Researcher: The target is a NIPSNAP family protein from Bacillales, possibly a single domain. Its site is a mostly helical surface mixing hydrophobic and charged side chains.

Target sequence: MLYELRIYDVNPGKMKVIQDRFKDHVIQLFMNHGMKITHFWEDADDANNRLYYVVEHANMETRNLNYNRFRNDPEWMEVKRISELDGPLVNKQESIFMKIQRFSKINKNITSP

Starting minibinder, 80 residues: SNSSEKKLRLARSMARSLEQLKTLREGFSAKMDVLEEQLEASSSKKDRERILRQMEALTGEHNASVMGVAAAQRAVEAAS

Co-folded model of the target and the binder:
Amino acid sequence: MLYELRIYDVNPGKMKVIQDRFKDHVIQLFMNHGMKITHFWEDADDANNRLYYVVEHANMETRNLNYNRFRNDPEWMEVKRISELDGPLVNKQESIFMKIQRFSKINKNITSP
Amino acid sequence: SNSSEKKLRLARSMARSLEQLKTLREGFSAKMDVLEEQLEASSSKKDRERILRQMEALTGEHNASVMGVAAAQRAVEAAS
Repeated sequence: MLYELRIYDVNPGKMKVIQDRFKDHVIQLFMNHGMKITHFWEDADDANNRLYYVVEHANMETRNLNYNRFRNDPEWMEVKRISELDGPLVNKQESIFMKIQRFSKINKNITSP
Repeated sequence: SNSSEKKLRLARSMARSLEQLKTLREGFSAKMDVLEEQLEASSSKKDRERILRQMEALTGEHNASVMGVAAAQRAVEAAS
């Protein structure tokens, strides 16, 4: 299993809009493209205007295929376009790729299928 | 003013289009889940092929509906 921590610096006034976009559209669109979002967080300091979420992937090759299919999905492209007619929601996006550690008897296998 | 009216109409159409896309996504997902359960439970090649064709048709109908919402929204944008 490969995990991706995605970090969004959200533009001023856009936090509700982007959270609604995830809730109403992106979670299901990701799932349709084989990308499972496991967790969402908003930064505990409201002044930082940041959103964090983790995506589960089988491996890096699968992540790249699935993400490229998602970003070229006409439904996503229209959702993104309409939601950003009044300006972009995100100033900056970062990704950190992580692998789970196996070090206890309660661990599940993290090997890809 | 005329400009303020156009801005409000555009904002309302944006919200309506996103709600329509949300509803289409939810309906598609519900119907696809049923077909996926049927596919997993199927035991014959004939039944599996029929279910796969139904999934393909459902996907095509969904994509056409999405494009319809998109076209209607773009028409409002062009008139604004």

Modeller: Every structure and binding outcome here is computed, not measured.

Researcher: The first trial edits the binder with L21Q/A70F. L21, on helix 1, rests against target V79, and A70, on helix 2, against target E78. What does this do to the strength of the complex?

Modeller: It greatly weakens the predicted complex, and no reliable pose emerges. Glutamine may be too polar for valine, or phenylalanine too bulky for alanine's space.

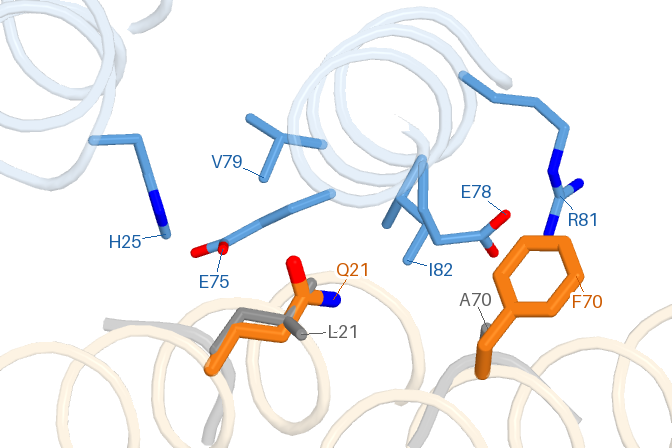
L21Q/A70F overlaid on the earlier pose near target E78 and V79, with old side chains gray, new ones orange and target residues blue. Throughout, dashed lines are the polar contacts of just the one model drawn; the text goes by what most predictions agree on, which may be fewer bonds.

Researcher: L21R/V66I changes that leucine and V66, which touches target E75. Is it an upgrade?

Modeller: No, a large predicted downgrade. R21 meets target E78 and I66 adds target P74, but binder M14 and L18 lose hydrophobic contacts. Arginine's charge may displace helix 1.

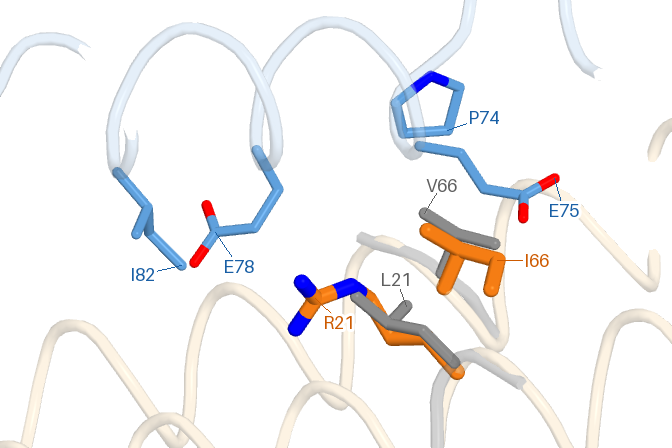
L21R/V66I near target P74, E75 and E78, with the old binder overlaid on the new pose.

Researcher: Binder K22 forms a salt bridge with target D24, while binder E77 pairs with target R81 and touches target L85. Would K22Q/E77P hurt the binder's grip?

Modeller: Yes, predicted binding weakens sharply. Q22 hydrogen-bonds to target D24, but P77 makes no lasting contact. Losing both salt bridges probably matters, and proline may distort helix 2.

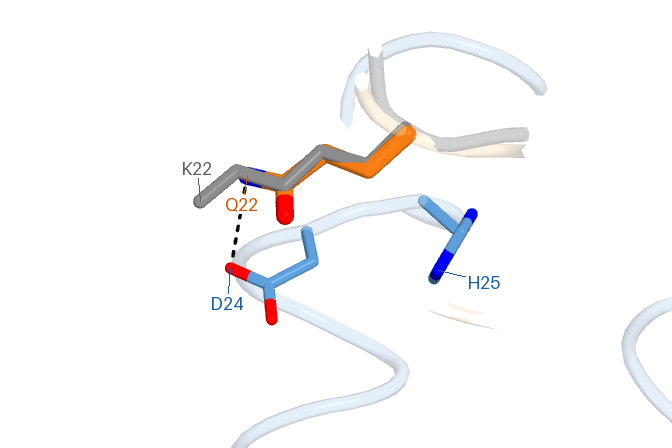
K22Q beside target D24 and H25.

Researcher: F28Y/E77A replaces that glutamate and F28, which grazes target N32. Is it stronger or weaker than the running best?

Modeller: Much weaker, as modelled. Neither new residue holds a contact. Helix 1 gains some packing, which apparently cannot replace the bridge to target R81.

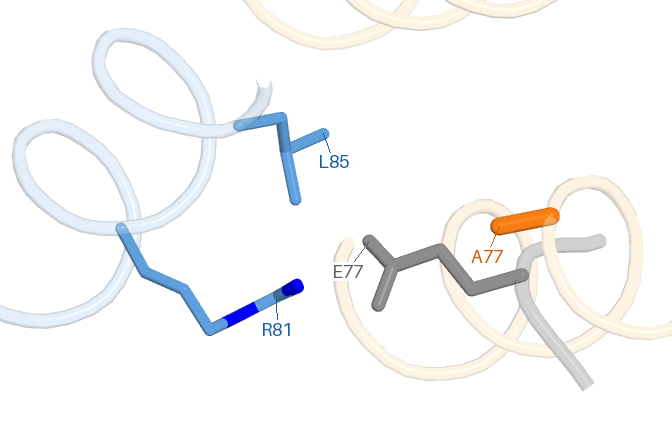
E77A beside target R81 and L85.

Researcher: Binder E36 has no steady contact. Binder R74 bridges to target E78 and lies against target R81. Does E36R/R74L lose or gain affinity?

Modeller: It gains predicted affinity and becomes the running best. L74 gives up the bridge but still packs against target R81, and R36 brushes target N32. Binder S29 gains a hydrogen bond to that asparagine, while binder N63 and V66 reach target P74. Removing repulsion between neighbouring arginines plausibly helps, though neither edit is tested alone.

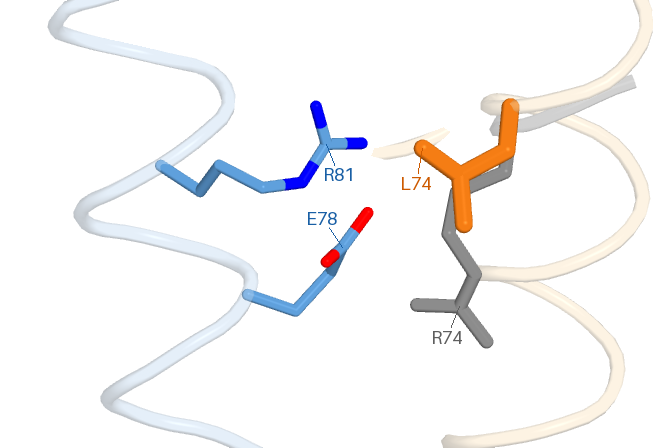
R74L beside target E78 and R81.

Researcher: S4E/E56D changes a residue on each helix, neither in steady contact with the target. What does it do to the complex?

Modeller: It strengthens the predicted complex, so both edits join E36R/R74L in the running best. Neither new residue engages the target, and the contacts don't explain the gain.

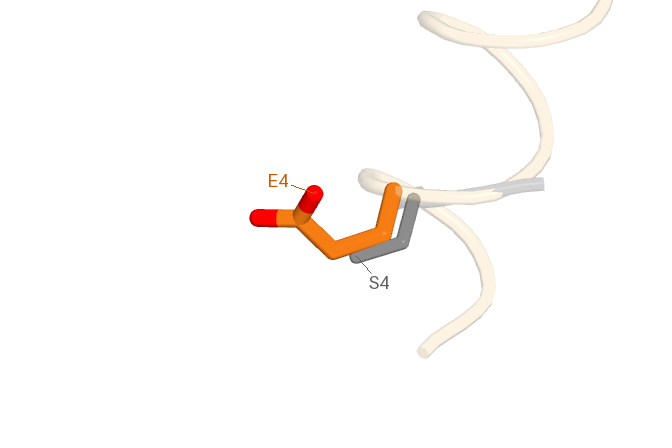
S4E, with no target residue near enough to draw.

Researcher: Binder F28 skims target N32, and binder A70 sits against target E78. Is F28M/A70G an upgrade?

Modeller: No, a steep computed downgrade. M28 has no stable partner, G70 makes a backbone hydrogen bond to target R81, and binder S29 loses its bond to target N32. Glycine's flexibility may loosen helix 2.

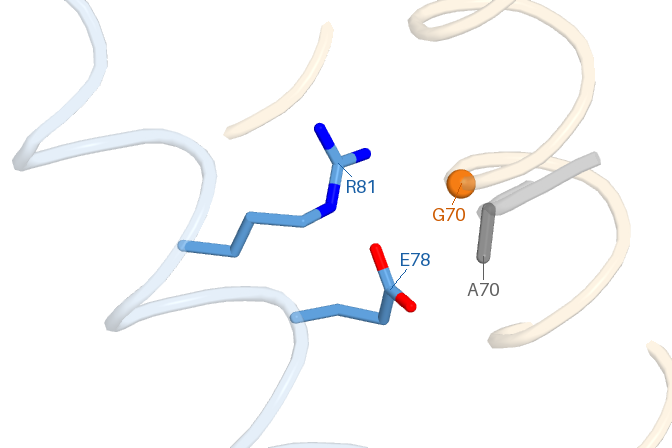
A70G beside target E78 and R81.

Researcher: Binder L18 nestles among target H25, V79 and I82, and binder L21 now touches target E78 and V79. Would L18V/L21M hurt the grip?

Modeller: Yes, predicted binding falls steeply, with no dependable pose. Both replacements are hydrophobic, so shape probably matters: valine is shorter than leucine, methionine longer and more flexible.

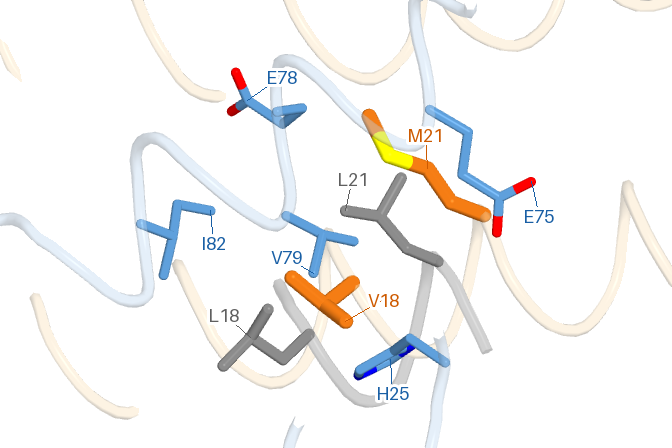
L18V/L21M near target H25, V79 and I82.

Researcher: Binder R36 lightly touches target N32, and binder N63 leans on target P74. Is R36N/N63S a stronger binder or a weaker one?

Modeller: A far weaker one, by prediction. Both positions lose contact, and binder L21 and R25 lose some of theirs. The shorter side chains may leave this end of the interface unsupported.

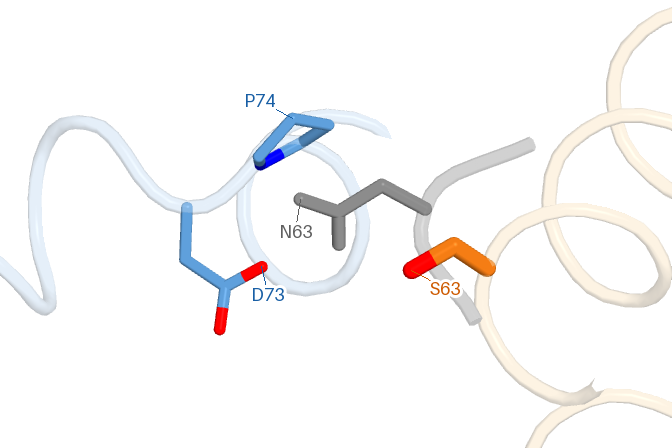
N63S beside target D73 and P74.

Researcher: Binder M14 covers target I82 and L85, and binder K22 pairs with target D24. Does M14I/K22Y lose or gain affinity?

Modeller: It loses much of its predicted affinity. I14 keeps both partners, but Y22 merely rests against target D24, and binder L21 and R25 shed contacts. The missing charge pair is a likely contributor.

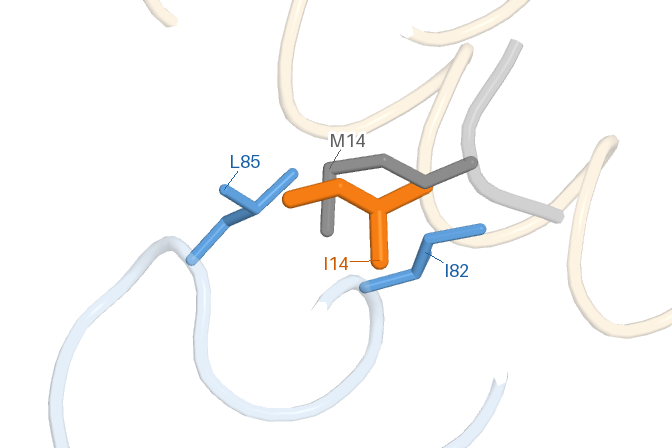
M14I beside target I82 and L85.

Researcher: Binder V66 sits on target P74 and E75, and binder E77 bridges to target R81. What does V66E/E77A do to the complex?

Modeller: It severely weakens the modelled complex, leaving no trustworthy pose. Besides removing a salt bridge, it puts an acid near target E75, which probably repels it.

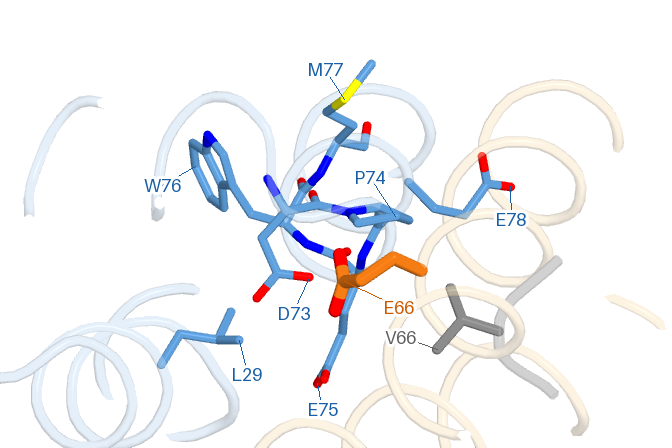
V66E overlaid on the earlier pose near target P74, E75 and E78.

Researcher: M14I/S29N changes the methionine over target I82 and L85, plus the serine bonded to target N32. Is it an upgrade?

Modeller: No, a predicted downgrade. I14 retains its partners, N29 bonds to target Q28 instead, and helix 1 contacts rearrange. The loss is milder than with M14I/K22Y, suggesting that K22Y costs more than S29N.

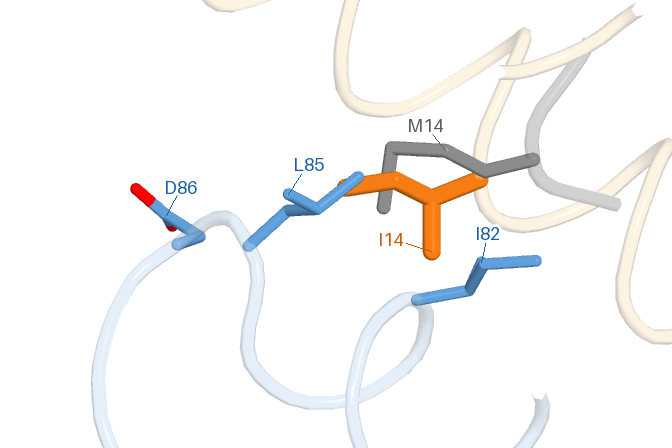
M14I near target I82, L85 and D86.

Researcher: Binder R25 hydrogen-bonds to the target's H25 and D24 backbone, lies along its Q28 and L29, and bridges to its E75. Binder L21 touches target E78 and V79. Would L21M/R25Q hurt the grip?

Modeller: Yes, binding is expected to weaken greatly, and no pose is convincing. Glutamine lacks arginine's reach and charge, which likely undoes that network, although L21M may share the blame.

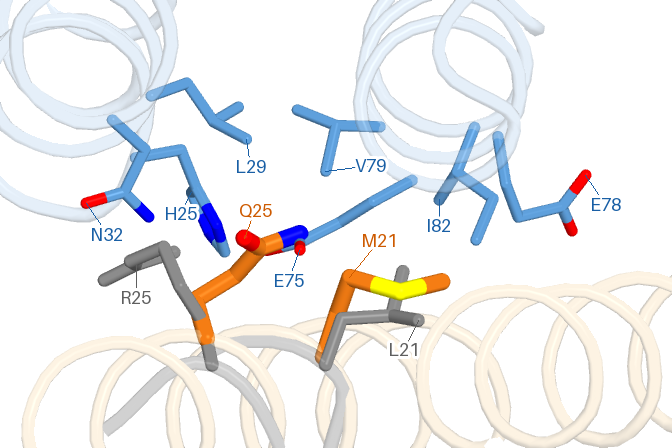
L21M/R25Q overlaid on the earlier pose near target H25, E75 and V79.

Researcher: M14R/L21F alters the residues covering target I82 and L85, and target E78 and V79. Is it stronger or weaker than the running best?

Modeller: Far weaker in the prediction, without a settled pose. Arginine may suit the hydrophobic patch poorly, and phenylalanine may crowd it.

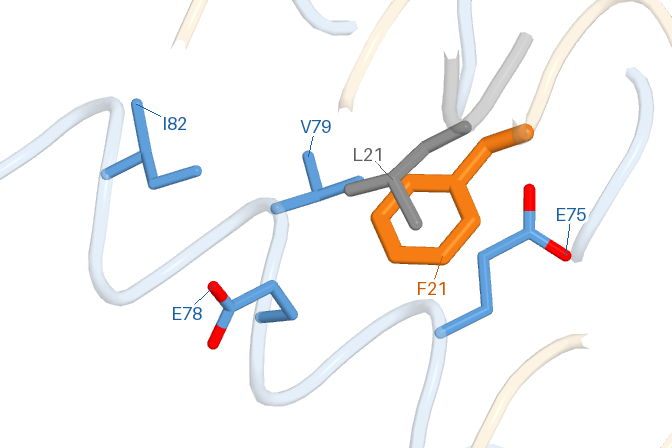
L21F near target E78, V79 and I82.

Researcher: Binder M14 and L18 share target I82, with the leucine also touching target H25 and V79. Does M14I/L18K lose or gain affinity?

Modeller: Computed affinity drops heavily. I14 keeps only target L85, and K18 only target I82. Burying lysine's charge is probably costly.

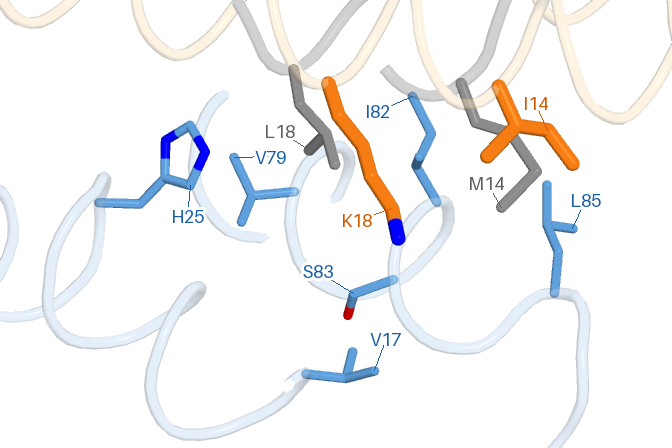
M14I/L18K near target H25, V79, I82 and L85.

Researcher: Binder M14 spans target I82 and L85, and binder H62 hydrogen-bonds to target E75. What does M14V/H62Y do to the complex?

Modeller: It weakens the predicted complex considerably. Y62 preserves the bond, but V14 reaches only target I82, which binder Q73 stops touching. Valine may be too short, or tyrosine's bulk may shift helix 2.

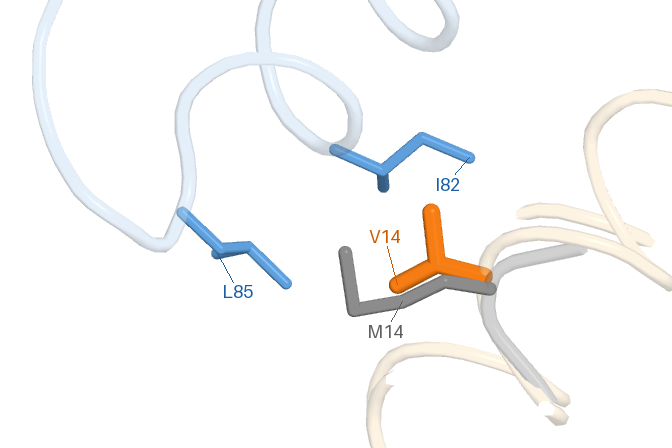
M14V beside target I82 and L85.

Researcher: L18H/K22R replaces the leucine among target H25, V79 and I82, and the lysine paired with target D24. Is it an upgrade?

Modeller: No, a major predicted downgrade, with no reliable placement. Arginine keeps the charge, so suspicion falls more on polar histidine in a hydrophobic spot, though the edits aren't separated.

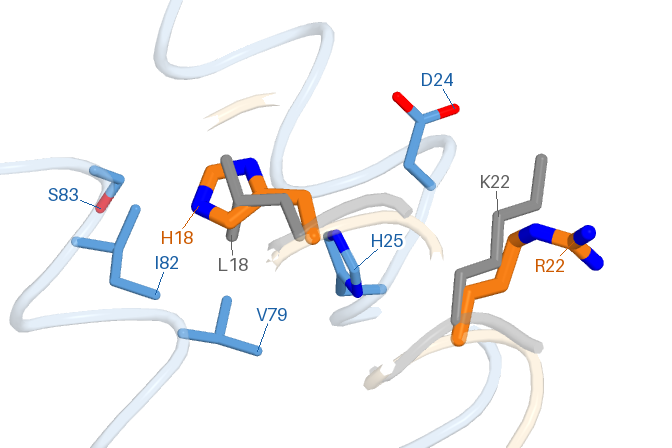
L18H/K22R near target D24, H25, V79 and I82.

Researcher: L18I/A70S changes that same leucine and the alanine against target E78. Would it hurt the grip?

Modeller: Yes, modelled binding is far weaker and the pose is uncertain. Isoleucine branches closer to the backbone and serine favors helices less than alanine, so either could disturb a close fit.

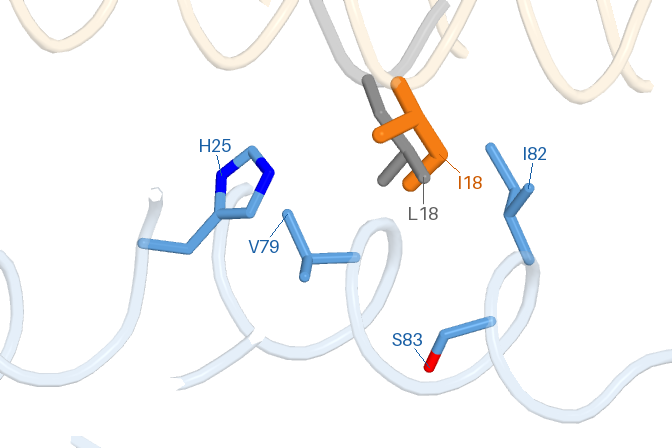
L18I near target H25, V79 and I82.

Researcher: Which design is best overall?

Modeller: The one carrying S4E/E36R/E56D/R74L, predicted to bind far better than the start, with a confidently modelled interface.

Final sequence: SNSEEKKLRLARSMARSLEQLKTLREGFSAKMDVLREQLEASSSKKDRERILRQMDALTGEHNASVMGVAAAQLAVEAAS

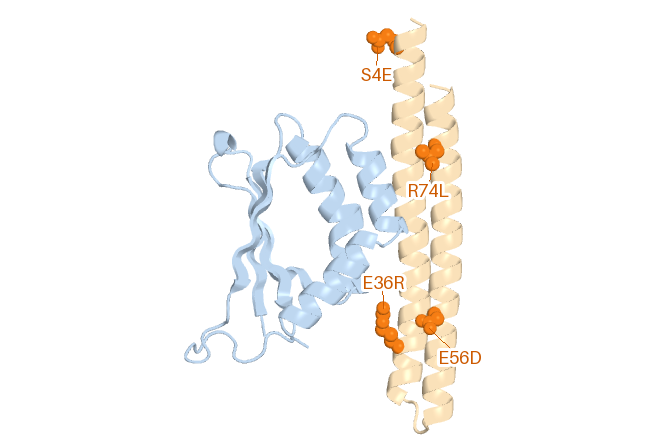
The final complex, with the target pale blue, the binder pale orange and side chains changed from the start as orange spheres.

Researcher: What does this target want from a binder?

Modeller: The predictions favor a closely fitted hydrophobic strip, binder M14, L18 and L21, over target V79, I82 and L85. Around it they favor complementary charges: binder K22, R25 and E77 facing target D24, E75 and R81, respectively. Binder S29 and H62 supply hydrogen bonds, N63 and V66 cover target P74, and a small alanine fits binder position 70. At binder position 74, leucine appears preferable to arginine beside target R81.

They argue against charged or polar residues in the strip, reshaping its side chains even conservatively, removing those three salt bridges, and putting proline or glycine in helix 2. Because every edit comes paired with another, each single-position preference remains an inference.